# Reshaping a nanobody against a bacterial dehydratase

Our target was 4a-hydroxytetrahydrobiopterin dehydratase from Pseudomonadota: MADLPPEGWQLQQKPLMLTRRFNFPGYAQTRKFLDDLAVLSERDGCYPDLNFGKTHVSVTIAAAGAELSAAESDFAAAANQLAGKIE

Our starting binder was this nanobody: QVQLQESGGGLVQAGGSLRLSCAASGRTSEIKIMGWFRQAPGKEREFVATVRVGINMRVYADFVKGRFTLSRDNAKNMVYLQMNSLKPEDTAVYYCGASTTKSIFPEIPSYPYWGQGTQVTVSS

The site had two parts. The binder's CDR2 and adjoining framework ran along a target strand, pairing backbones with its L50 and F52. The binder's CDR3 lay against a helical face bearing the target's Y27, R31, L34, D35 and A38, with E42 further along.

Every structure and binding change here came from computer prediction, with nothing measured at the bench. All swaps are in the binder, and numbering runs sequentially along each chain rather than by an antibody scheme.

## 1. R52N, R58V, I104S

Set against the starting design, this mutant was predicted to be a far weaker binder, and its position was uncertain. In CDR2, R52 and R58 had formed salt bridges with the target's E42 and D49. In CDR3, I104 had covered the target's L34 and A38. Losing either charge or that hydrophobic cover could have been responsible.

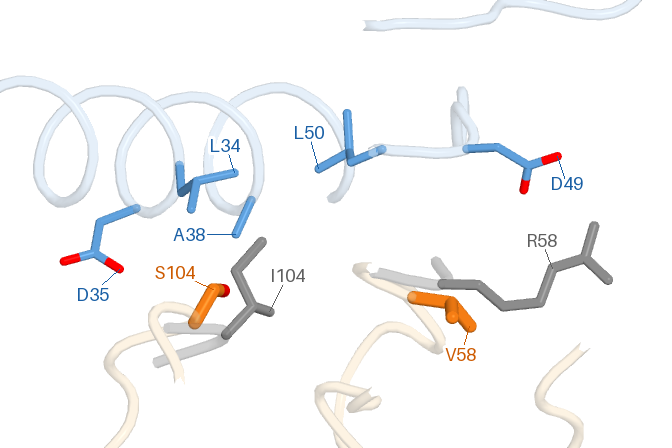
I104S and R58V near the target's L34, D35, A38, D49 and L50, with old side chains gray, new ones orange and target residues blue. In every panel, a dashed line is a polar contact in that particular model; some don't hold up in repeat predictions, and the text doesn't count them.

## 2. N56G, I104V

The modelled interaction with the target was essentially unaffected. CDR2's N56 had only grazed the target's Y47, and glycine made no lasting contact. Valine still rested on the target's L34 and A38, suggesting that this patch accepted a smaller hydrocarbon. We stayed with the starting design.

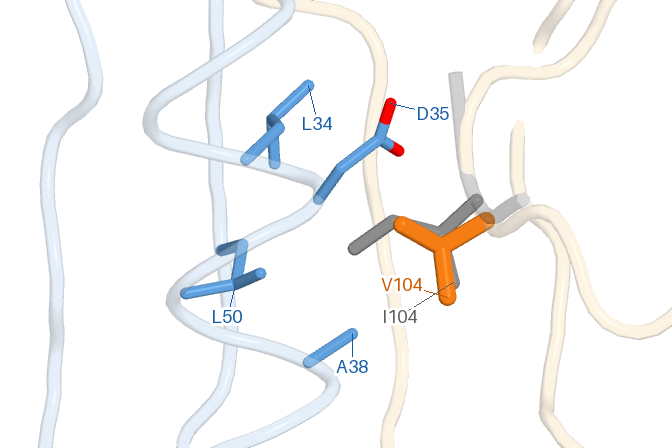
I104V beside the target's L34, D35, A38 and L50.

## 3. I55V, V59W, F105L

Here predicted binding went down, and no reliable complex emerged. I55 had leaned on the target's Y47, V59 on its L50 and F52, and F105 on its Y27, R31, L34 and F52. All three positions stayed hydrophobic, so shape may have mattered, perhaps with tryptophan crowding the paired strands.

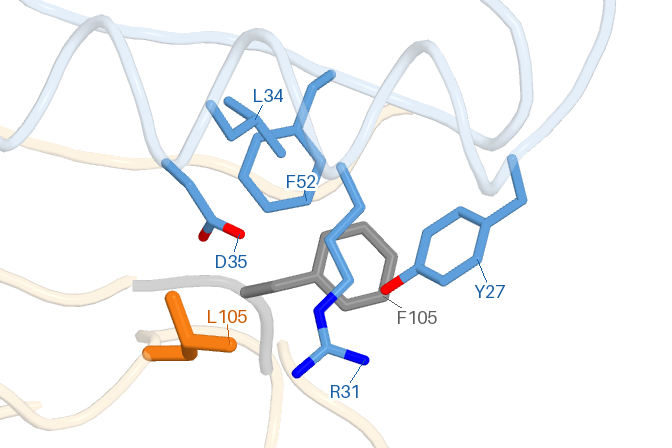
F105L among the target's Y27, R31, L34, D35 and F52.

## 4. R52K, S103A, I104P

This mutant was a weaker predicted binder than the best design so far, with no settled placement. Lysine kept the charge that had faced the target's E42. Alanine, though, lacked the hydroxyl of S103, which had hydrogen-bonded to the target's D35, and proline may have bent CDR3 away from the helix.

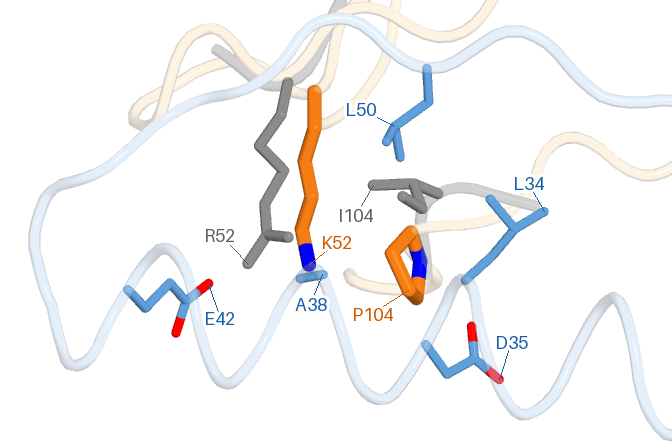
I104P and R52K with the target's L34, D35, A38, E42 and L50.

## 5. V59W, I104K, F105M

The computed interaction suffered, leaving the binder's orientation unclear. Lysine brought a charge to the position facing the target's nonpolar L34 and A38, while flexible methionine replaced a rigid ring. Tryptophan at 59 had now appeared in two weaker mutants, although never alone.

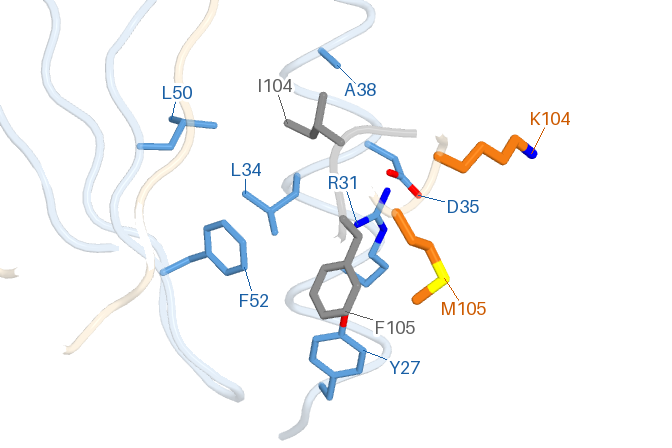
F105M and I104K near the target's Y27, R31, L34, D35, A38, L50 and F52.

## 6. R52K, R58Y, S103L

Expected binding fell, and the model could not place this mutant reliably. Tyrosine could not reproduce R58's salt bridge to the target's D49, and leucine offered no hydrogen bond to its D35. Both acids plausibly preferred their original partners.

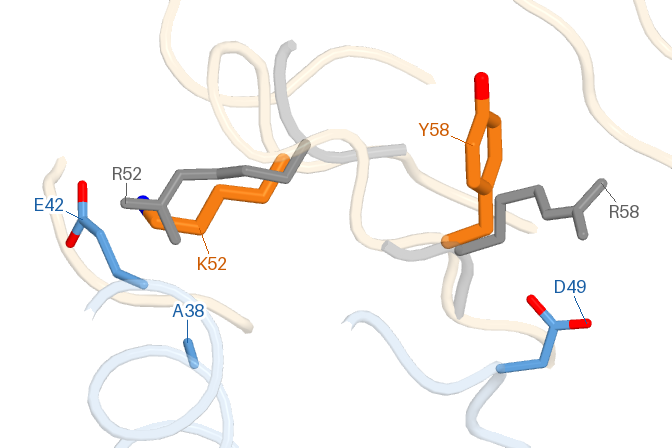
R58Y and R52K beside the target's A38, E42 and D49.

## 7. R52F, F105V

Against the best design so far, this was predicted to be a roughly equivalent binder. The new ring at 52 gave up the salt bridge to the target's E42 and merely brushed its A38. Valine at 105 kept only the packing against the target's R31. The contacts did not explain the tie, but neither original side chain seemed indispensable. We kept neither swap.

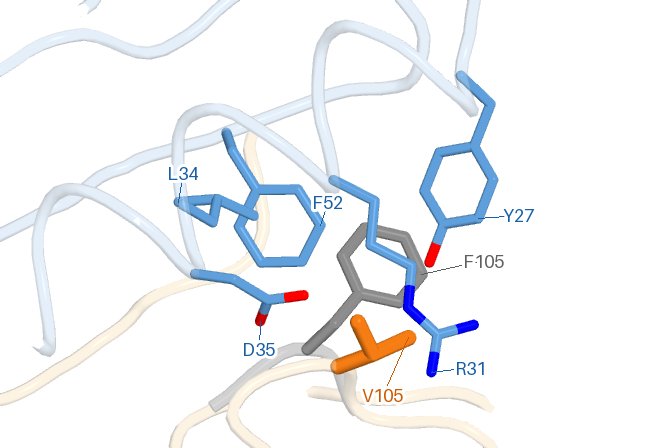
F105V facing the target's Y27, R31, L34, D35 and F52.

## 8. I55L, S103N, F105Y

The predicted interaction suffered, and the docking became doubtful. These swaps looked conservative. Still, leucine shifted the branching beside the target's Y47, asparagine lengthened the partner of its D35, and tyrosine added a hydroxyl near its L34 and F52. Any of them might have disturbed a close fit.

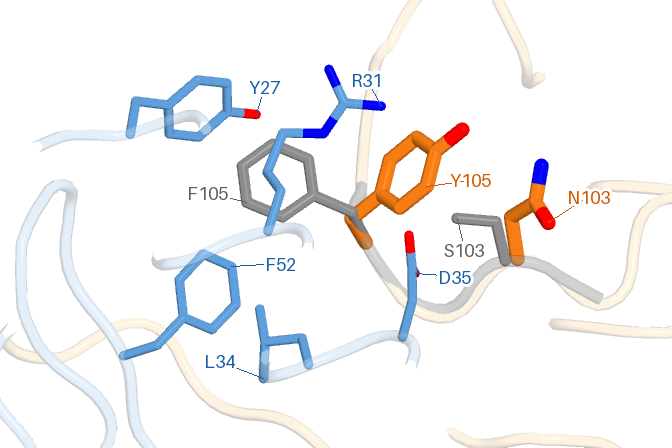
F105Y and S103N near the target's Y27, R31, L34, D35 and F52.

## 9. R58N, S103Q

Modelled binding went down, with no dependable arrangement of the chains. Both amides could donate hydrogen bonds, but asparagine lacked arginine's charge and reach toward the target's D49, and glutamine was much longer than the serine at its D35. Polarity alone apparently was not enough.

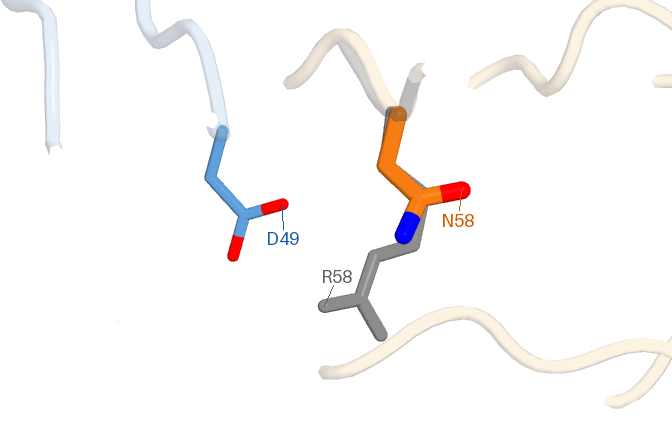
R58N opposite the target's D49.

## 10. K102R, S103Y, P106A

This CDR3 mutant was a weaker binder in the prediction, and where it sat was unresolved. K102 had held no lasting contact. Tyrosine put a large ring in place of the serine facing the target's D35, while alanine removed the proline that had rested on its F52 and probably stiffened the loop.

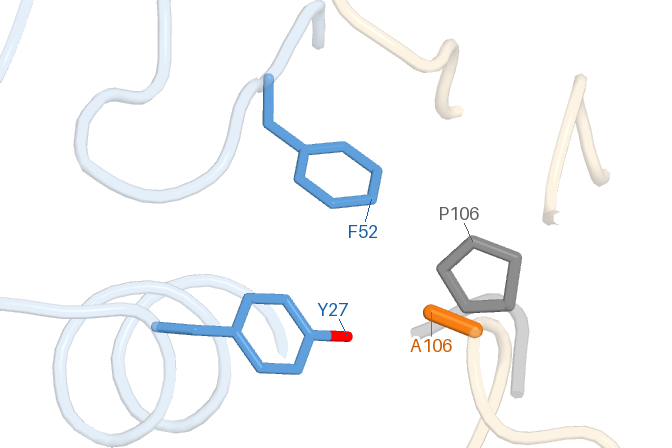
P106A near the target's Y27 and F52.

## 11. R52L, I104L, F105V

The computed interaction benefited, and this became the best design so far. L52 traded the salt bridge with the target's E42 for a light touch on its A38. L104 still covered the target's L34 and A38, and added a backbone hydrogen bond to its D35.

V105 met the target's R31, L34 and F52, a broader reach than in mutant 7. The binder's E107 also packed against R31, although its P106 left the target's F52. The loop may have settled better on the helix, but no single swap could take the credit.

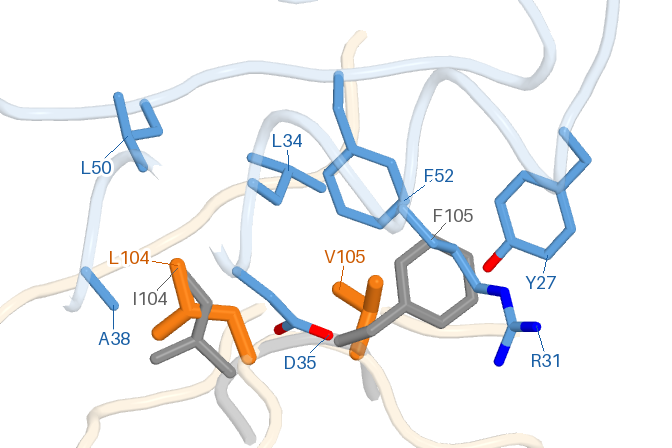
F105V and I104L against the target's Y27, R31, L34, D35, A38, L50 and F52.

## 12. L52I, I55F, M57F

Predicted binding dropped steeply from that of mutant 11, and no credible docking remained. L52 had hardly engaged the target, and I55 had lain against its E42 and Y47. M57 had nestled among the target's L37, A38, S41, P48 and L50, a hollow that may have suited a flexible chain better than a ring.

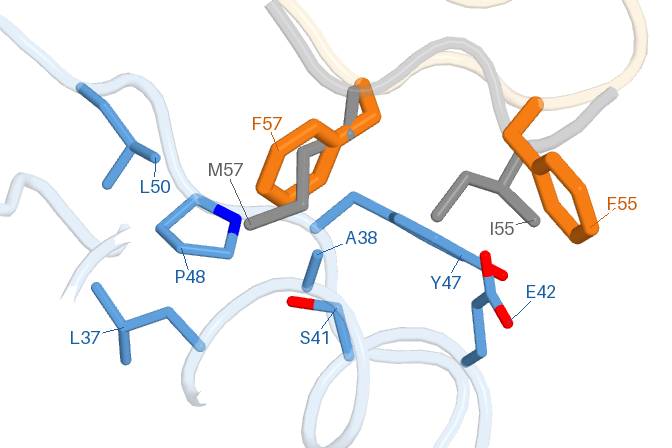
M57F and I55F with the target's L37, A38, S41, E42, Y47, P48 and L50.

## 13. R58N, S103G

Compared with the best design so far, this was a far weaker predicted binder, with no trustworthy placement. As in mutant 9, the side chains serving the target's D49 and D35 were replaced together, so their roles could not be separated. Glycine might also have loosened CDR3.

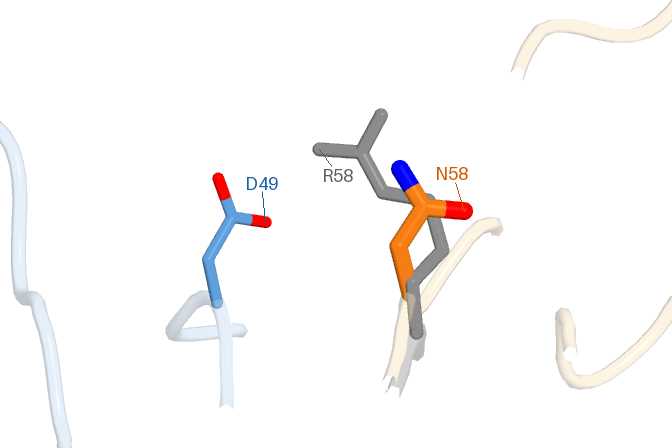
R58N beside the target's D49.

## 14. K102L, S103D, L104Y

The modelled interaction suffered badly, and the binder found no clear seat. In mutant 11, K102 had formed a salt bridge with the target's E42, which leucine could not do. Aspartate at 103 risked repelling the target's D35, and tyrosine may have been too bulky for its L34 and A38 patch.

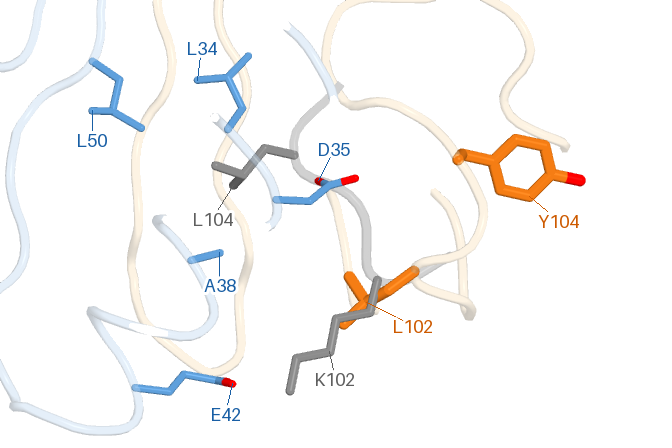
L104Y and K102L, laid onto the earlier design's pose, near the target's L34, D35, A38, E42 and L50.

## 15. E30S, S103E

Expected binding went down. Position 30, in CDR1, made no lasting contact before or after. E103 formed a salt bridge with the target's R31 in place of serine's hydrogen bond to D35. Meanwhile, L104 lost its backbone bond to D35, and V105 came away from the target's R31 and L34. The new charge pair seemed to come at the expense of the loop's fit.

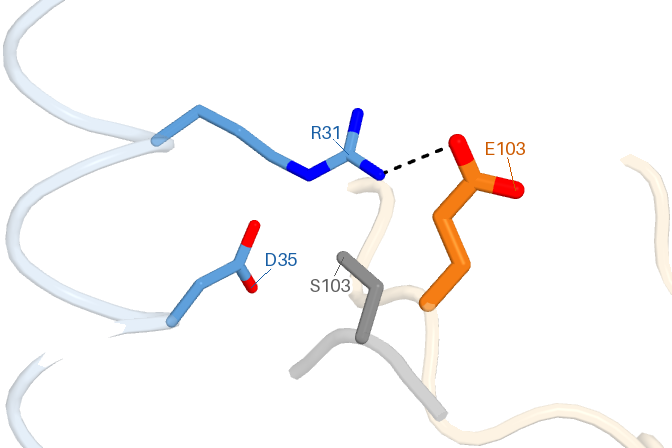
S103E with the target's R31 and D35.

## 16. K102Y, V105S

Next to the best design so far, this mutant was predicted to bind far more weakly, and its orientation was uncertain. Tyrosine removed the charge paired with the target's E42. Serine was small and polar where valine had met the target's R31, L34 and F52, probably leaving that surface poorly covered.

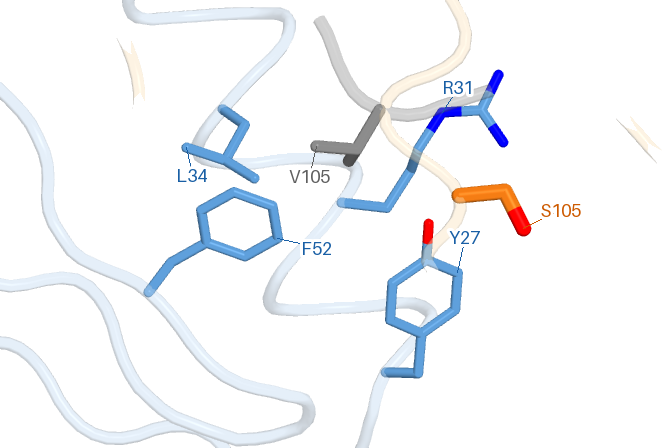
V105S facing the target's Y27, R31, L34 and F52.

## 17. L52F, S103V, V105S

The predicted interaction suffered heavily, with no convincing complex. Phenylalanine at 52 had been tolerated in mutant 7, so suspicion fell more on CDR3. There, valine removed the hydroxyl serving the target's D35, and serine again stripped hydrophobic surface from beside its L34 and F52.

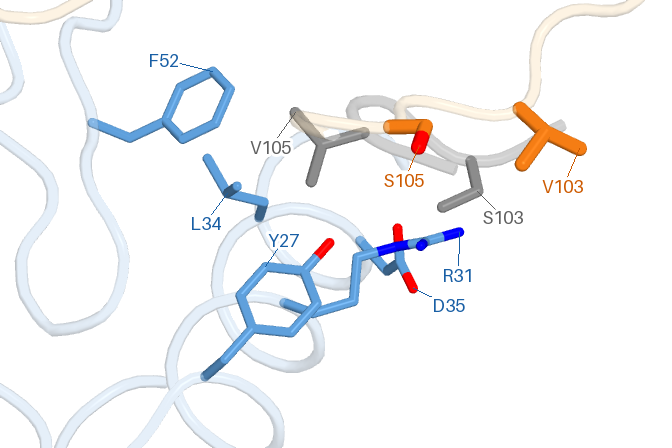
V105S and S103V near the target's Y27, R31, L34, D35 and F52.

## 18. G54R, I55F, P109E

Computed binding rose sharply, and all three swaps went forward. F55 laid an aromatic ring against the target's Y47, which the binder's M57 now reached too. Its P106 regained the target's F52, and E107 hydrogen-bonded to the target's Y27. However, the binder's F47 and D62 let go of the target's F52, and L104 lost its bond to D35.

Positions 54 in CDR2 and 109 in CDR3 held no lasting contact before or after, so they might have acted through loop shape. The contacts did not fully explain so large a gain. Since I55F also appeared in mutant 12, that loss probably owed more to its other swaps.

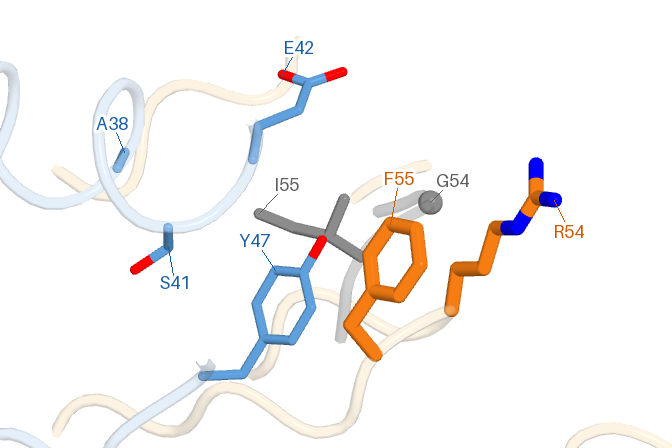
I55F and G54R near the target's A38, S41, E42 and Y47.

## 19. K32Y, P106I

Set against mutant 18, this was a stronger predicted binder, and we kept both swaps. In CDR1, K32 had made no lasting contact, and Y32 just skimmed the target's E42. Isoleucine at 106 kept proline's contact with the target's F52 and extended to its R31, whose long stem suits hydrophobic packing.

The binder's F47 and D62 returned to the target's F52, and L104 gained a backbone hydrogen bond to R31. Those gains apparently outweighed M57 leaving the target's Y47, K102 leaving its E42 and V105 leaving its R31.

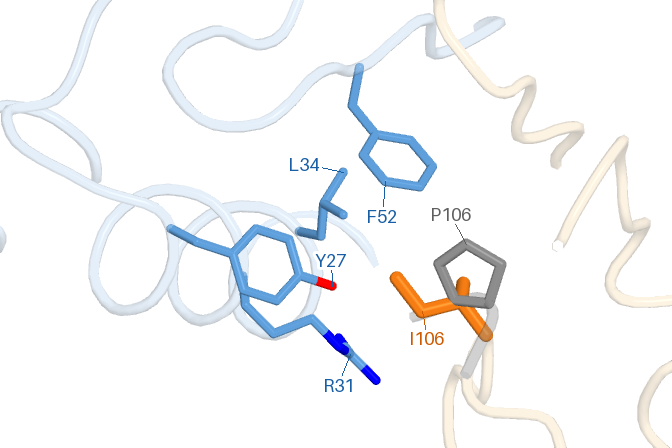
P106I among the target's Y27, R31, L34 and F52.

## What this target wanted

Mutant 19 was the best overall, with a confidently modelled interface and far stronger predicted binding than the start. It carried K32Y, R52L, G54R, I55F, I104L, F105V, P106I and P109E.

Its sequence was: QVQLQESGGGLVQAGGSLRLSCAASGRTSEIYIMGWFRQAPGKEREFVATVLVRFNMRVYADFVKGRFTLSRDNAKNMVYLQMNSLKPEDTAVYYCGASTTKSLVIEIESYPYWGQGTQVTVSS

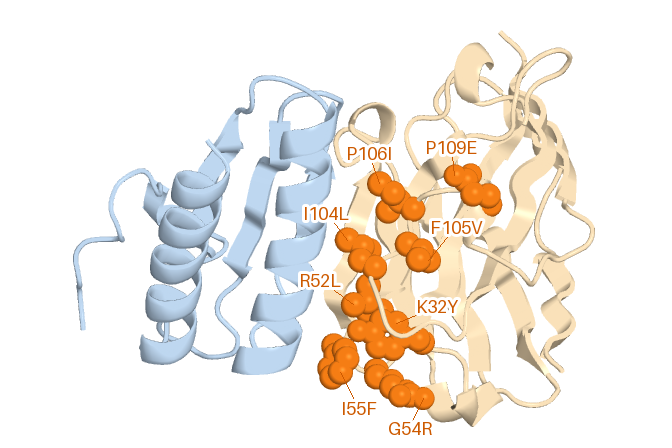
The final complex, with the target pale blue, the binder pale orange and side chains that differ from the start as orange spheres.

Because swaps always came in groups, the preferences at each position were inferences. Along the strand, the predictions favored keeping the backbone hydrogen bonds from binder residues 58 and 60 to 62, with R58 bridging to the target's D49 and D62 meeting its H56. Beside these sat flexible M57, compact V59 over the target's L50 and F52, framework F47 on that same F52, and aromatic F55 against the target's Y47.

On the helix, the predictions favored aliphatic side chains: leucine at 104 over the target's L34 and A38, and isoleucine at 106 against its R31 and F52. E107 supplied an acidic partner for R31. Serine at 103 and valine at 105 were worth keeping, although neither was a main contact in the final model. A salt bridge to the target's E42 appeared optional.

The predictions argued against replacing R58 or S103, against rings at 57 or 59, against polar, charged or proline residues at 104, and against serine at 105.